# Substitutions in a minibinder against a DUF262 domain-containing protein

The target, a DUF262 domain-containing protein from the Rhizobium/Agrobacterium group: MTSWFSPMSFGKQVDGTIRSLYYRLKDFRDDPSYSGLSGEARNGEWIMGFAIPPFQREHVWTDEQAIAFVNSARRGLPLGTYTFNSTMGMSEAARVDENGKVSYFGDLWLLDGMQRLTALQRFLDDEFAVEGKLWSEVDKVDQKFFLGNVHFGGYETNLVDENEMRLIYDSMNFGGTPHQEHERALPGAKR

The starting binder, 64 residues long: SLDELNREYDRRARERFGIDVDFSDPESIARALGGDASPETLAEFARFAQSYLEVLARYNAKMA

The two are predicted to dock like this:
């Protein structure tokens, strides 16, 4: 009997508040093996412990957009989700070179949410103030409430084919159904 | 290195499945497969662990 339900992956919503991302960033910075097992990050760039794939757009948010995003987060507004690919656990994605080095093609590639995750990382790194405070200047009680109560969850995909990843990236970042190509909302313009 | 592979598998198992496991220890893997997680989670973990063993075999062949 063949199941009608036949998912390509057993990926799932990654439950989380900003605390999960906070500790992911710390784990990434504290463990040099973390990036050594992921296949490739564009120019070695990692955001919140996710690798930037070669087809991801450039950083295009202004400081004002980054500040607005973090301000939405501190007010408890919905932040949406981010989407990443994972291939650890898929032997067909594993590469073992002649020296025994293991890597996983497409692992931890960030497919959606780069601008938002970058804004969060920059704030956690004290790069800009929100409501007059850098992250390090926020009192510890508010830091704990922010980390523990602001939801920003992920969605995991398990793709091994780069062309499929590129198609999904296009669908998530440029997809829209209501209008013509020339009506793409504000290409290059800020909202 | 093998130590790096094992640490990353341990971390990923906790993240993806909520399972504490030590991939350097075959008995730890066996205990995790017999644990209290849902049948769906255990099936996913079993495939994850099988993939580890396949990659370990390739690593061992290269380093022989």
């Amino acid at each position: 009997m063949t199941s009608w339900f036949s998912p390509m992956s057993f990926g799932k919503q990654v439950d989380g508040t900003i605390r999960s991302l906070y500790y992911r960033l710390k784990d990434f910075r504290d463990d040099p093996s973390y990036s050594g097992l992921s296949g490739e990050a564009r120019n070695g760039e990692w955001i919140m412990g996710f690798a930037i794939p070669p087809f991801q757009r450039e950083h295009v948010w202004t400081d004002e957009q980054a500040i607005a995003f973090v301000n939405s987060a501190r007010r408890g507004l919905p932040l949406g989700t981010y989407t990443f690919n994972s291939t650890m656990g898929m032997s067909e994605a594993a590469r073992v070179d002649e020296n025994g080095k293991v890597s996983y093609f497409g692992d931890l590639w960030l497919l959606d949410g780069m601008q938002r995750l970058t804004a969060l990382q920059r704030f956690l790194d004290d790069e800009f103030a929100v409501e007059g405070k850098l992250w390090s200047e926020v009192d510890k009680v508010d830091q704990k409430f922010f980390l523990g109560n602001v939801h920003f969850g992920g969605y995991e995909t398990n793709l091994v084919d780069e062309n499929e990843m590129r198609l999904i990236y296009d669908s998530m970042n440029f997809g829209g159904t209501p209008h013509q190509e020339h009506e793409r909302a504000l290409p290059g313009a800020k909202r | 290195s093998l130590d790096e592979l094992n640490r990353e598998y341990d971390r990923r198992a906790r993240e993806r499945f909520g399972i504490d496991v030590d991939f350097s220890d075959p008995e730890s893997i066996a205990r995790a497969l017999g644990g209290d997680a849902s049948p769906e989670t255990l099936a996913e973990f079993a495939r994850f662990a099988q993939s580890y063993l396949e990659v370990l075999a390739r690593y061992n062949a290269k380093m022989a």

The binder approaches the target with two helices. Helix 1 runs past target Arg24, Asp31, Tyr34 and Leu37 and reaches Tyr104, Asp107 and Glu156. Helix 3 follows the target from the loop at Met88 and Gly89, past Ser91, to Val96 and Gly100. Both helices touch Met88.

All structures and binding changes here are computed predictions, not measurements. Each trial is compared with the reference, meaning the best design up to that point.

## Trial 1: p.Arg12Leu

The binder bearing p.Arg12Leu is predicted to underperform the reference by a wide margin. Binder Arg12, on helix 1, forms a salt bridge with target Asp107, hydrogen bonds to Ser86 and lies against Met88 and Leu108. Leucine is greasy enough for the last two, but it is shorter and can make neither polar interaction. The variant cannot be placed reliably on the target, which suggests that this spot needs arginine's reach and charged tip. Arg12 stays.

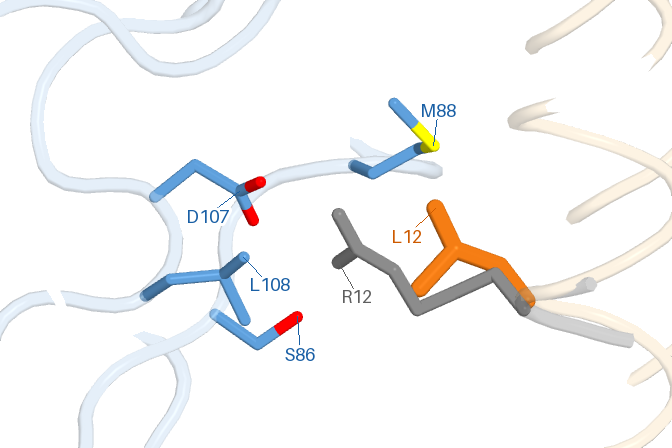
The p.Arg12Leu variant laid onto the reference pose near target Ser86, Met88, Asp107 and Leu108, with the old side chain gray, the new one orange and target residues blue. Only one of the repeated predictions is pictured each time, with dashes for its possible hydrogen bonds; the description keeps to bonds found in a majority of the models.

## Trial 2: p.Glu8Leu

With p.Glu8Leu, the binder may well bind the target about as before, according to the prediction. Binder Glu8 rests on target Leu37 and Met88, with its carboxylate near the like charge of Asp31. Leucine removes that charge and touches Ser33, Tyr34 and Leu37, but gives up Met88. The gains and losses may simply cancel, and the substitution is not adopted.

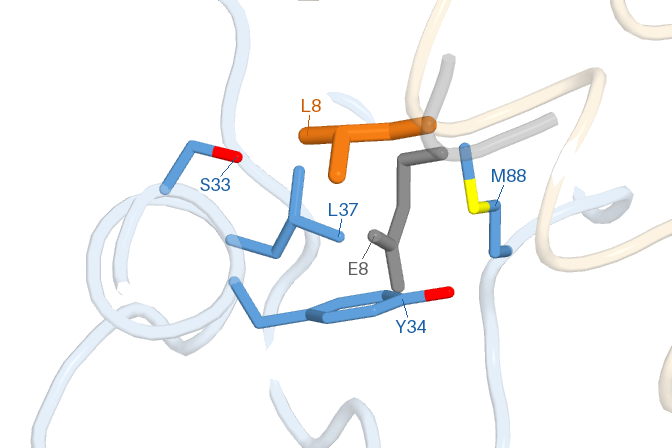
Close-up of p.Glu8Leu with target Ser33, Tyr34, Leu37 and Met88.

## Trial 3: p.Phe48Lys

The predicted effect of p.Phe48Lys on binding, judged against the reference, is a large reduction. Binder Phe48, on helix 3, covers target Met88 and Gly89. A flat ring suits both a methionine side chain and the exposed backbone of a glycine, whereas lysine is flexible and costly to shield from water. That mismatch probably explains why no dependable complex emerges. Phe48 is retained.

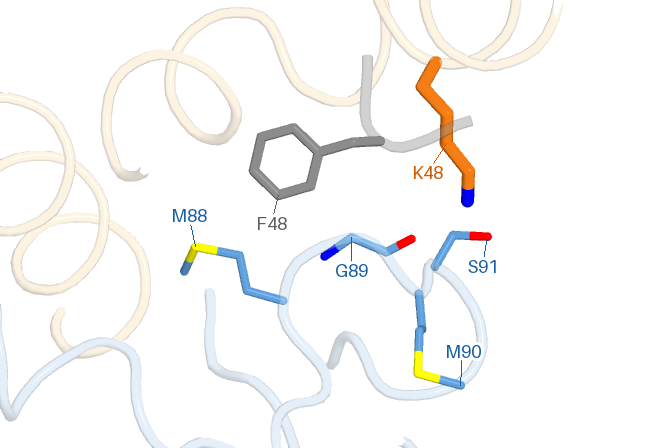
The p.Phe48Lys variant superposed on the reference pose, beside target Met88, Gly89, Met90 and Ser91.

## Trial 4: p.Tyr9Asp

The binder bearing p.Tyr9Asp falls far short of the reference in the prediction. Binder Tyr9 sits against target Met88 and Tyr104 and also hydrogen bonds to the latter. Aspartate takes away the ring and puts a short, charged group into largely nonpolar surroundings. The variant's position on the target becomes uncertain, plausibly for both reasons, and Tyr9 remains.

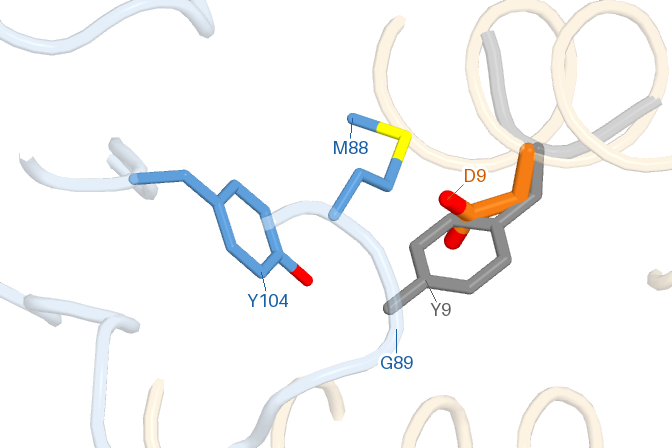
The p.Tyr9Asp variant laid onto the reference pose, with target Met88, Gly89 and Tyr104.

## Trial 5: p.Glu15Gln and p.Arg16Lys

With p.Glu15Gln and p.Arg16Lys, the binder is expected to bind the target more avidly. Binder Glu15 has a salt bridge to target Arg24, which neutral glutamine only grazes. Binder Arg16 pairs with and lies against target Glu156, and hydrogen bonds to the Met88 backbone. Lysine preserves just the salt bridge.

With interactions lost at both positions, the contacts do not account for the gain. Removing a negative charge near target Asp27 might help, but neither substitution is tested alone, so neither can take the credit. The pair goes into the new reference.

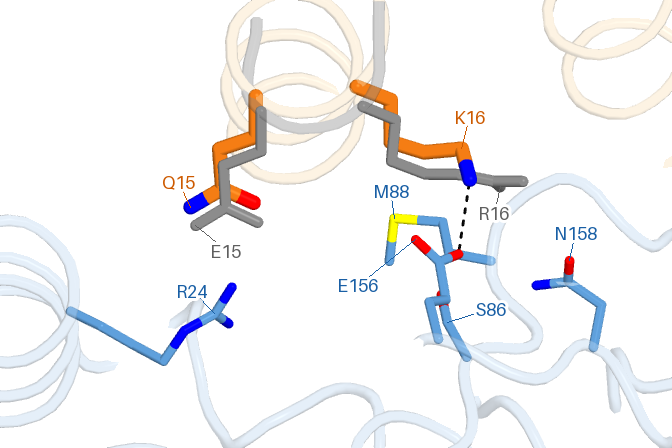
Close-up of p.Glu15Gln and p.Arg16Lys with target Arg24, Ser86, Met88, Glu156 and Asn158.

## Trial 6: p.Tyr9Ile and p.Glu44Asp

The computed effect of p.Tyr9Ile with p.Glu44Asp is a steep drop in binding. Isoleucine at binder position 9 still touches target Met88 but loses all contact with Tyr104. On helix 3, binder Glu44 forms a salt bridge with target Lys12, which the shorter aspartate hardly reaches.

The changes spread further. Binder Tyr52 gains a backbone hydrogen bond to target Gly89, while binder Glu4, Phe48 and Ser51 lose their packing against target Ser33, Met88 and Gly89, respectively. Either substitution could be unsettling the fit, and both are discarded.

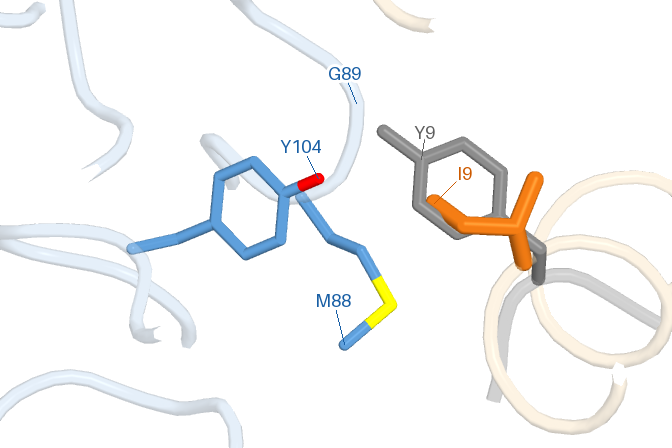
Close-up of p.Tyr9Ile with target Met88, Gly89 and Tyr104.

## Trial 7: p.Glu8Asp

The binder bearing p.Glu8Asp outperforms the reference in the prediction. In the current reference, binder Glu8 contacts target Ser33, Tyr34, Leu37 and Met88, with hydrogen bonds to Ser33 and the Tyr34 backbone. Aspartate keeps only Leu37 from this set and is still close to target Asp31, so the like-charge pairing persists.

The gains lie elsewhere. Binder Ser1 and Tyr9 hydrogen bond to the backbones of target Gly100 and Met88, respectively, and binder Arg14 pairs with target Asp27. Against that, binder Arg11 loses its packing on target Asp31, and binder Ser51 its bond to the target Met90 backbone. Perhaps a shorter side chain lets helix 1 settle better, which would also fit the lack of benefit from leucine. Asp8 is carried forward.

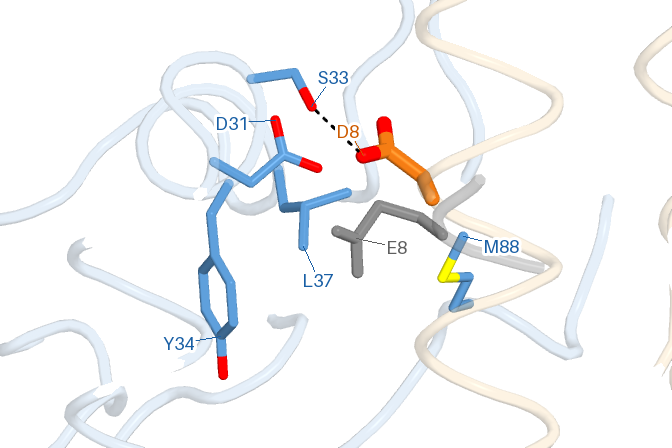
Close-up of p.Glu8Asp with target Asp31, Ser33, Tyr34, Leu37 and Met88.

## Trial 8: p.Tyr9Arg

With p.Tyr9Arg, the binder is predicted to bind far less avidly. Binder Tyr9 now lies against target Met88 and Tyr104 and hydrogen bonds to both, through the backbone in the case of Met88. Arginine has length and hydrogen bond donors, yet gives no trustworthy placement. Taken with the aspartate and isoleucine variants, this suggests a preference for an uncharged aromatic ring, though isoleucine is never tested alone. The reference is unchanged.

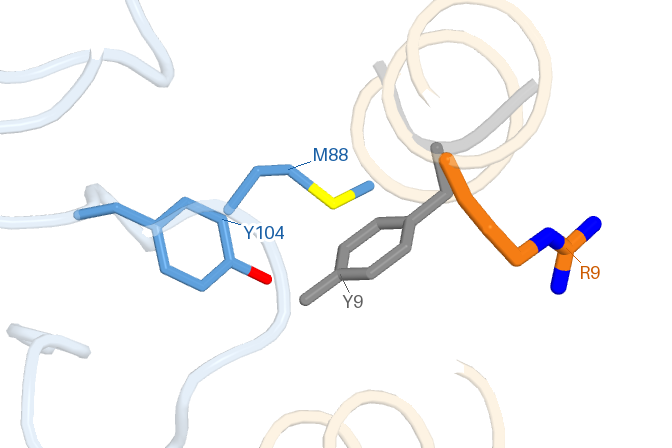
Close-up of p.Tyr9Arg with target Met88 and Tyr104.

## Trial 9: p.Ser1Gly

The modelled effect of p.Ser1Gly on binding is roughly neutral. Binder Ser1, at the amino terminus, makes a backbone-to-backbone hydrogen bond with target Gly100, and glycine leaves only a faint contact there. Meanwhile, binder Arg58 gains a hydrogen bond to the target Ala94 backbone, and binder Lys62 meets target Asp97. The terminal bond seems either minor or readily compensated. Ser1 is kept.

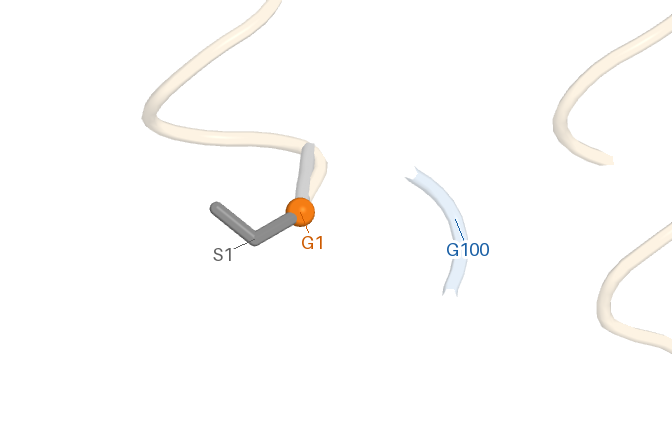
Close-up of p.Ser1Gly with target Gly100.

## Trial 10: p.Leu5Tyr

The binder bearing p.Leu5Tyr is computed to do much worse than the reference. Binder Leu5 nestles against target Val102. Tyrosine holds that contact and adds target Leu37, and binder Val55 also comes to touch Val102. However, three polar links along helix 1 disappear: binder Ser1 to target Gly100, binder Arg7 to target Asp31, and binder Tyr9 to the target Met88 backbone. The bulkier ring probably nudges the helix out of position, so the extra packing comes at too high a price. Leu5 stays.

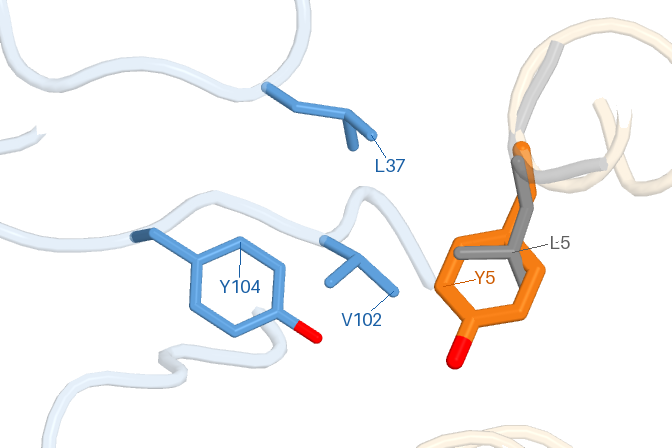
Close-up of p.Leu5Tyr with target Leu37, Val102 and Tyr104.

## Trial 11: p.Arg58Met

With p.Arg58Met, the binder may well bind more avidly, the prediction indicates. Binder Arg58, on helix 3, hydrogen bonds to the backbone of target Ser91. Methionine exchanges that for nonpolar contact with target Ala94, and an uncharged, pliable chain plausibly suits this small hydrophobic surface better.

The gain comes even though binder Tyr9 loses its hydrogen bond to the target Met88 backbone and all contact with target Tyr104. Covering Met88 may therefore be the tyrosine's more important job. Met58 joins the reference.

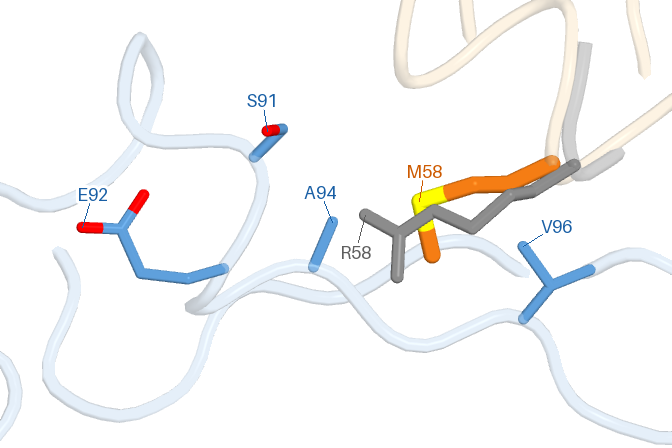
Close-up of p.Arg58Met with target Ser91, Glu92, Ala94 and Val96.

## Trial 12: p.Glu4Thr and p.Tyr59Leu

The predicted effect of p.Glu4Thr with p.Tyr59Leu is close to neutral. Binder Glu4 touches target Ser33 and forms a salt bridge with Lys101, whereas threonine merely brushes Ser33. At binder position 59, leucine rests on target Gly100 as tyrosine does. Binder Gln15 gains a hydrogen bond to target Tyr34 and binder Met58 reaches target Val96, while binder Leu5 slips off target Val102. Both positions look tolerant, although opposing effects could be hidden in the pair. Neither substitution is taken up.

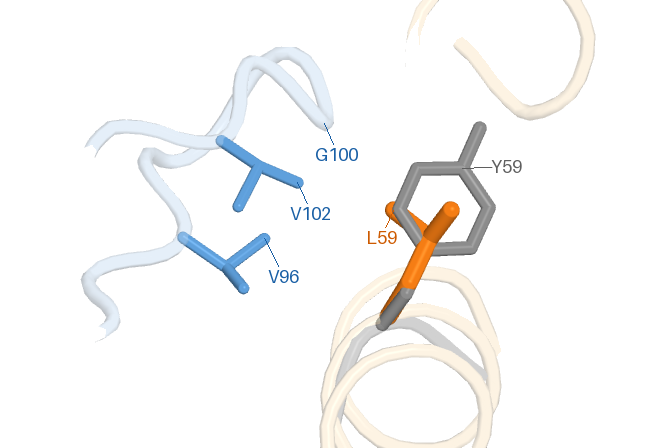
Close-up of p.Tyr59Leu with target Val96, Gly100 and Val102.

## Trial 13: p.Phe48Tyr and p.Met63Arg

The binder bearing p.Phe48Tyr and p.Met63Arg trails the reference badly in the prediction. Binder Phe48 covers target Met88 and Gly89, and binder Met63, at the end of helix 3, lies on target Asn99 and Gly100. The variant has no convincing bound arrangement. A hydroxyl at position 48 may be hard to accommodate, in keeping with the lysine result, but the new charge at position 63 could equally be responsible. Both are dropped.

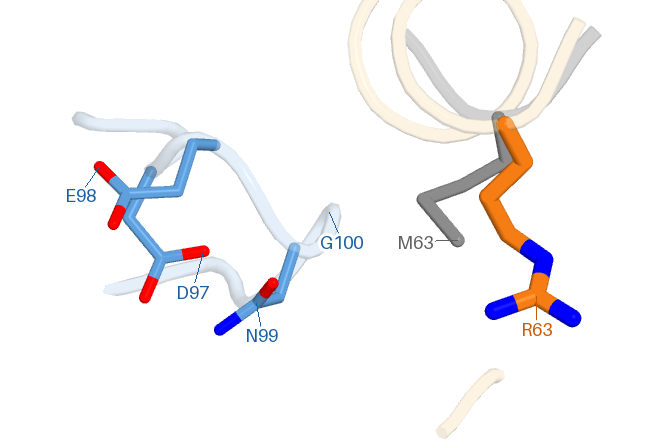
The p.Met63Arg substitution near target Asp97, Glu98, Asn99 and Gly100.

## Trial 14: p.Gln15Val

With p.Gln15Val, the binder is expected to bind much less avidly. In this reference, binder Gln15 hydrogen bonds to target Asp27, while valine makes no lasting contact with the target. Binder Tyr9 regains its hydrogen bond to target Tyr104, but binder Ser1, Arg7 and Arg11 lose their links to target Gly100, Asp31 and Asp27, respectively. Valine is short, nonpolar and a poorer helix former than glutamine or glutamate, so it may both remove an interaction and disturb helix 1. Gln15 is retained.

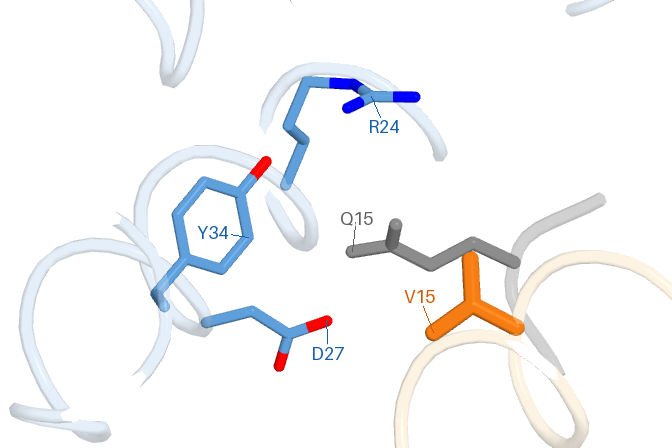
Close-up of p.Gln15Val with target Arg24, Asp27 and Tyr34.

## Trial 15: p.Arg11Phe and p.Ser51Met

The computed effect of p.Arg11Phe with p.Ser51Met is a large reduction in binding. Binder Arg11 lies along target Asp27 and Tyr34 and forms a salt bridge with Asp31, while binder Ser51 sits close against target Gly89. Phenylalanine cannot pair with the acidic patch, and methionine may be too large for the space over the glycine. The variant cannot be docked with any certainty, and the two effects cannot be separated. The reference stands.

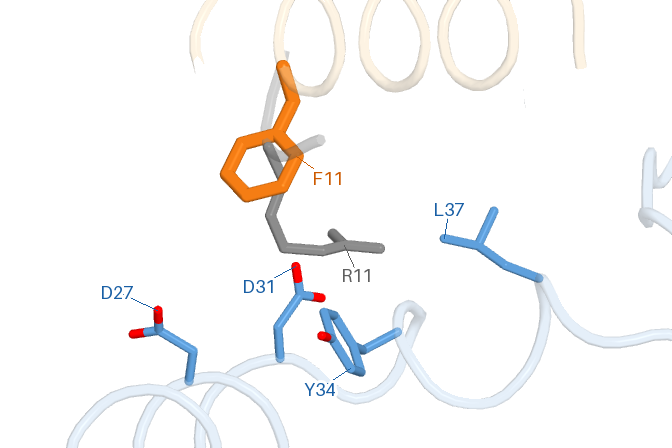
Close-up of p.Arg11Phe with target Asp27, Asp31, Tyr34 and Leu37.

## Trial 16: p.Glu44Ala and p.Ser51Arg

The binder bearing p.Glu44Ala and p.Ser51Arg is predicted to fare far worse than the reference. Alanine cannot form binder Glu44's salt bridge with target Lys12, and arginine puts a long, charged chain where binder Ser51 meets target Gly89. Again, the bound position is unresolved. Both enlargements of Ser51 accompany large losses, as do both replacements of Glu44, but neither position is ever changed alone. The pair is set aside.

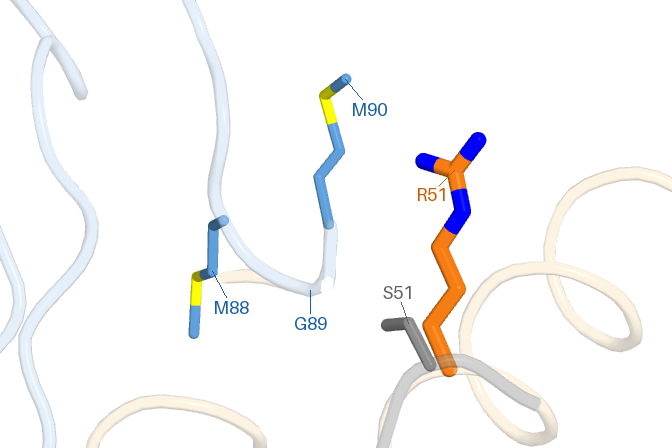
Close-up of p.Ser51Arg with target Met88, Gly89 and Met90.

## The final design and what the target favors

The best design is the reference established in trial 11, carrying p.Glu8Asp, p.Glu15Gln, p.Arg16Lys and p.Arg58Met. It is predicted to bind far better than the starting binder, and its interface is modelled with confidence.

Its sequence: SLDELNRDYDRRARQKFGIDVDFSDPESIARALGGDASPETLAEFARFAQSYLEVLAMYNAKMA

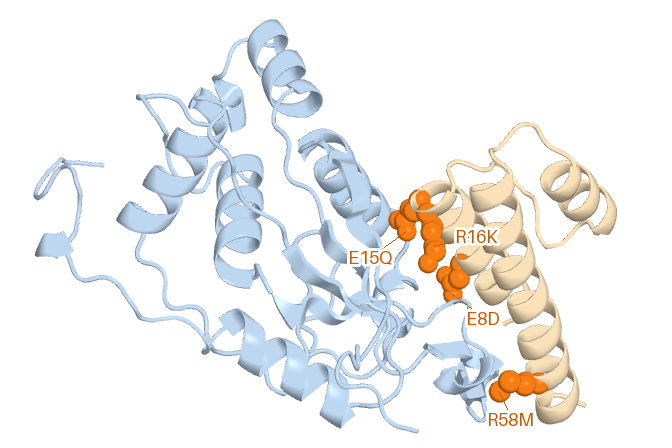
The whole final complex, with the target pale blue, the binder pale orange and the side chains that differ from the start as orange spheres.

The predictions favor a binder that surrounds target Met88 with aromatic rings at positions 9 and 48, and with an Arg12 that also reaches target Ser86 and Asp107. Along helix 1, they favor a short aspartate at position 8, a modestly sized Leu5 against target Val102, and a long polar Gln15, which arrives together with Lys16 opposite target Glu156. Binder Arg7, Arg11 and Arg14 complement target Asp27 and Asp31, though none is tested alone.

On helix 3, the predictions favor methionine at position 58 against target Ala94. More tentatively, they support a small residue at position 51 over target Gly89 and a glutamate at position 44, long enough to reach target Lys12. Binder positions 1, 4 and 59 appear more forgiving. The changes to avoid are a charge in place of either ring at positions 9 and 48, extra bulk at position 5, and short hydrophobic residues in place of the polar side chains at positions 12 and 15.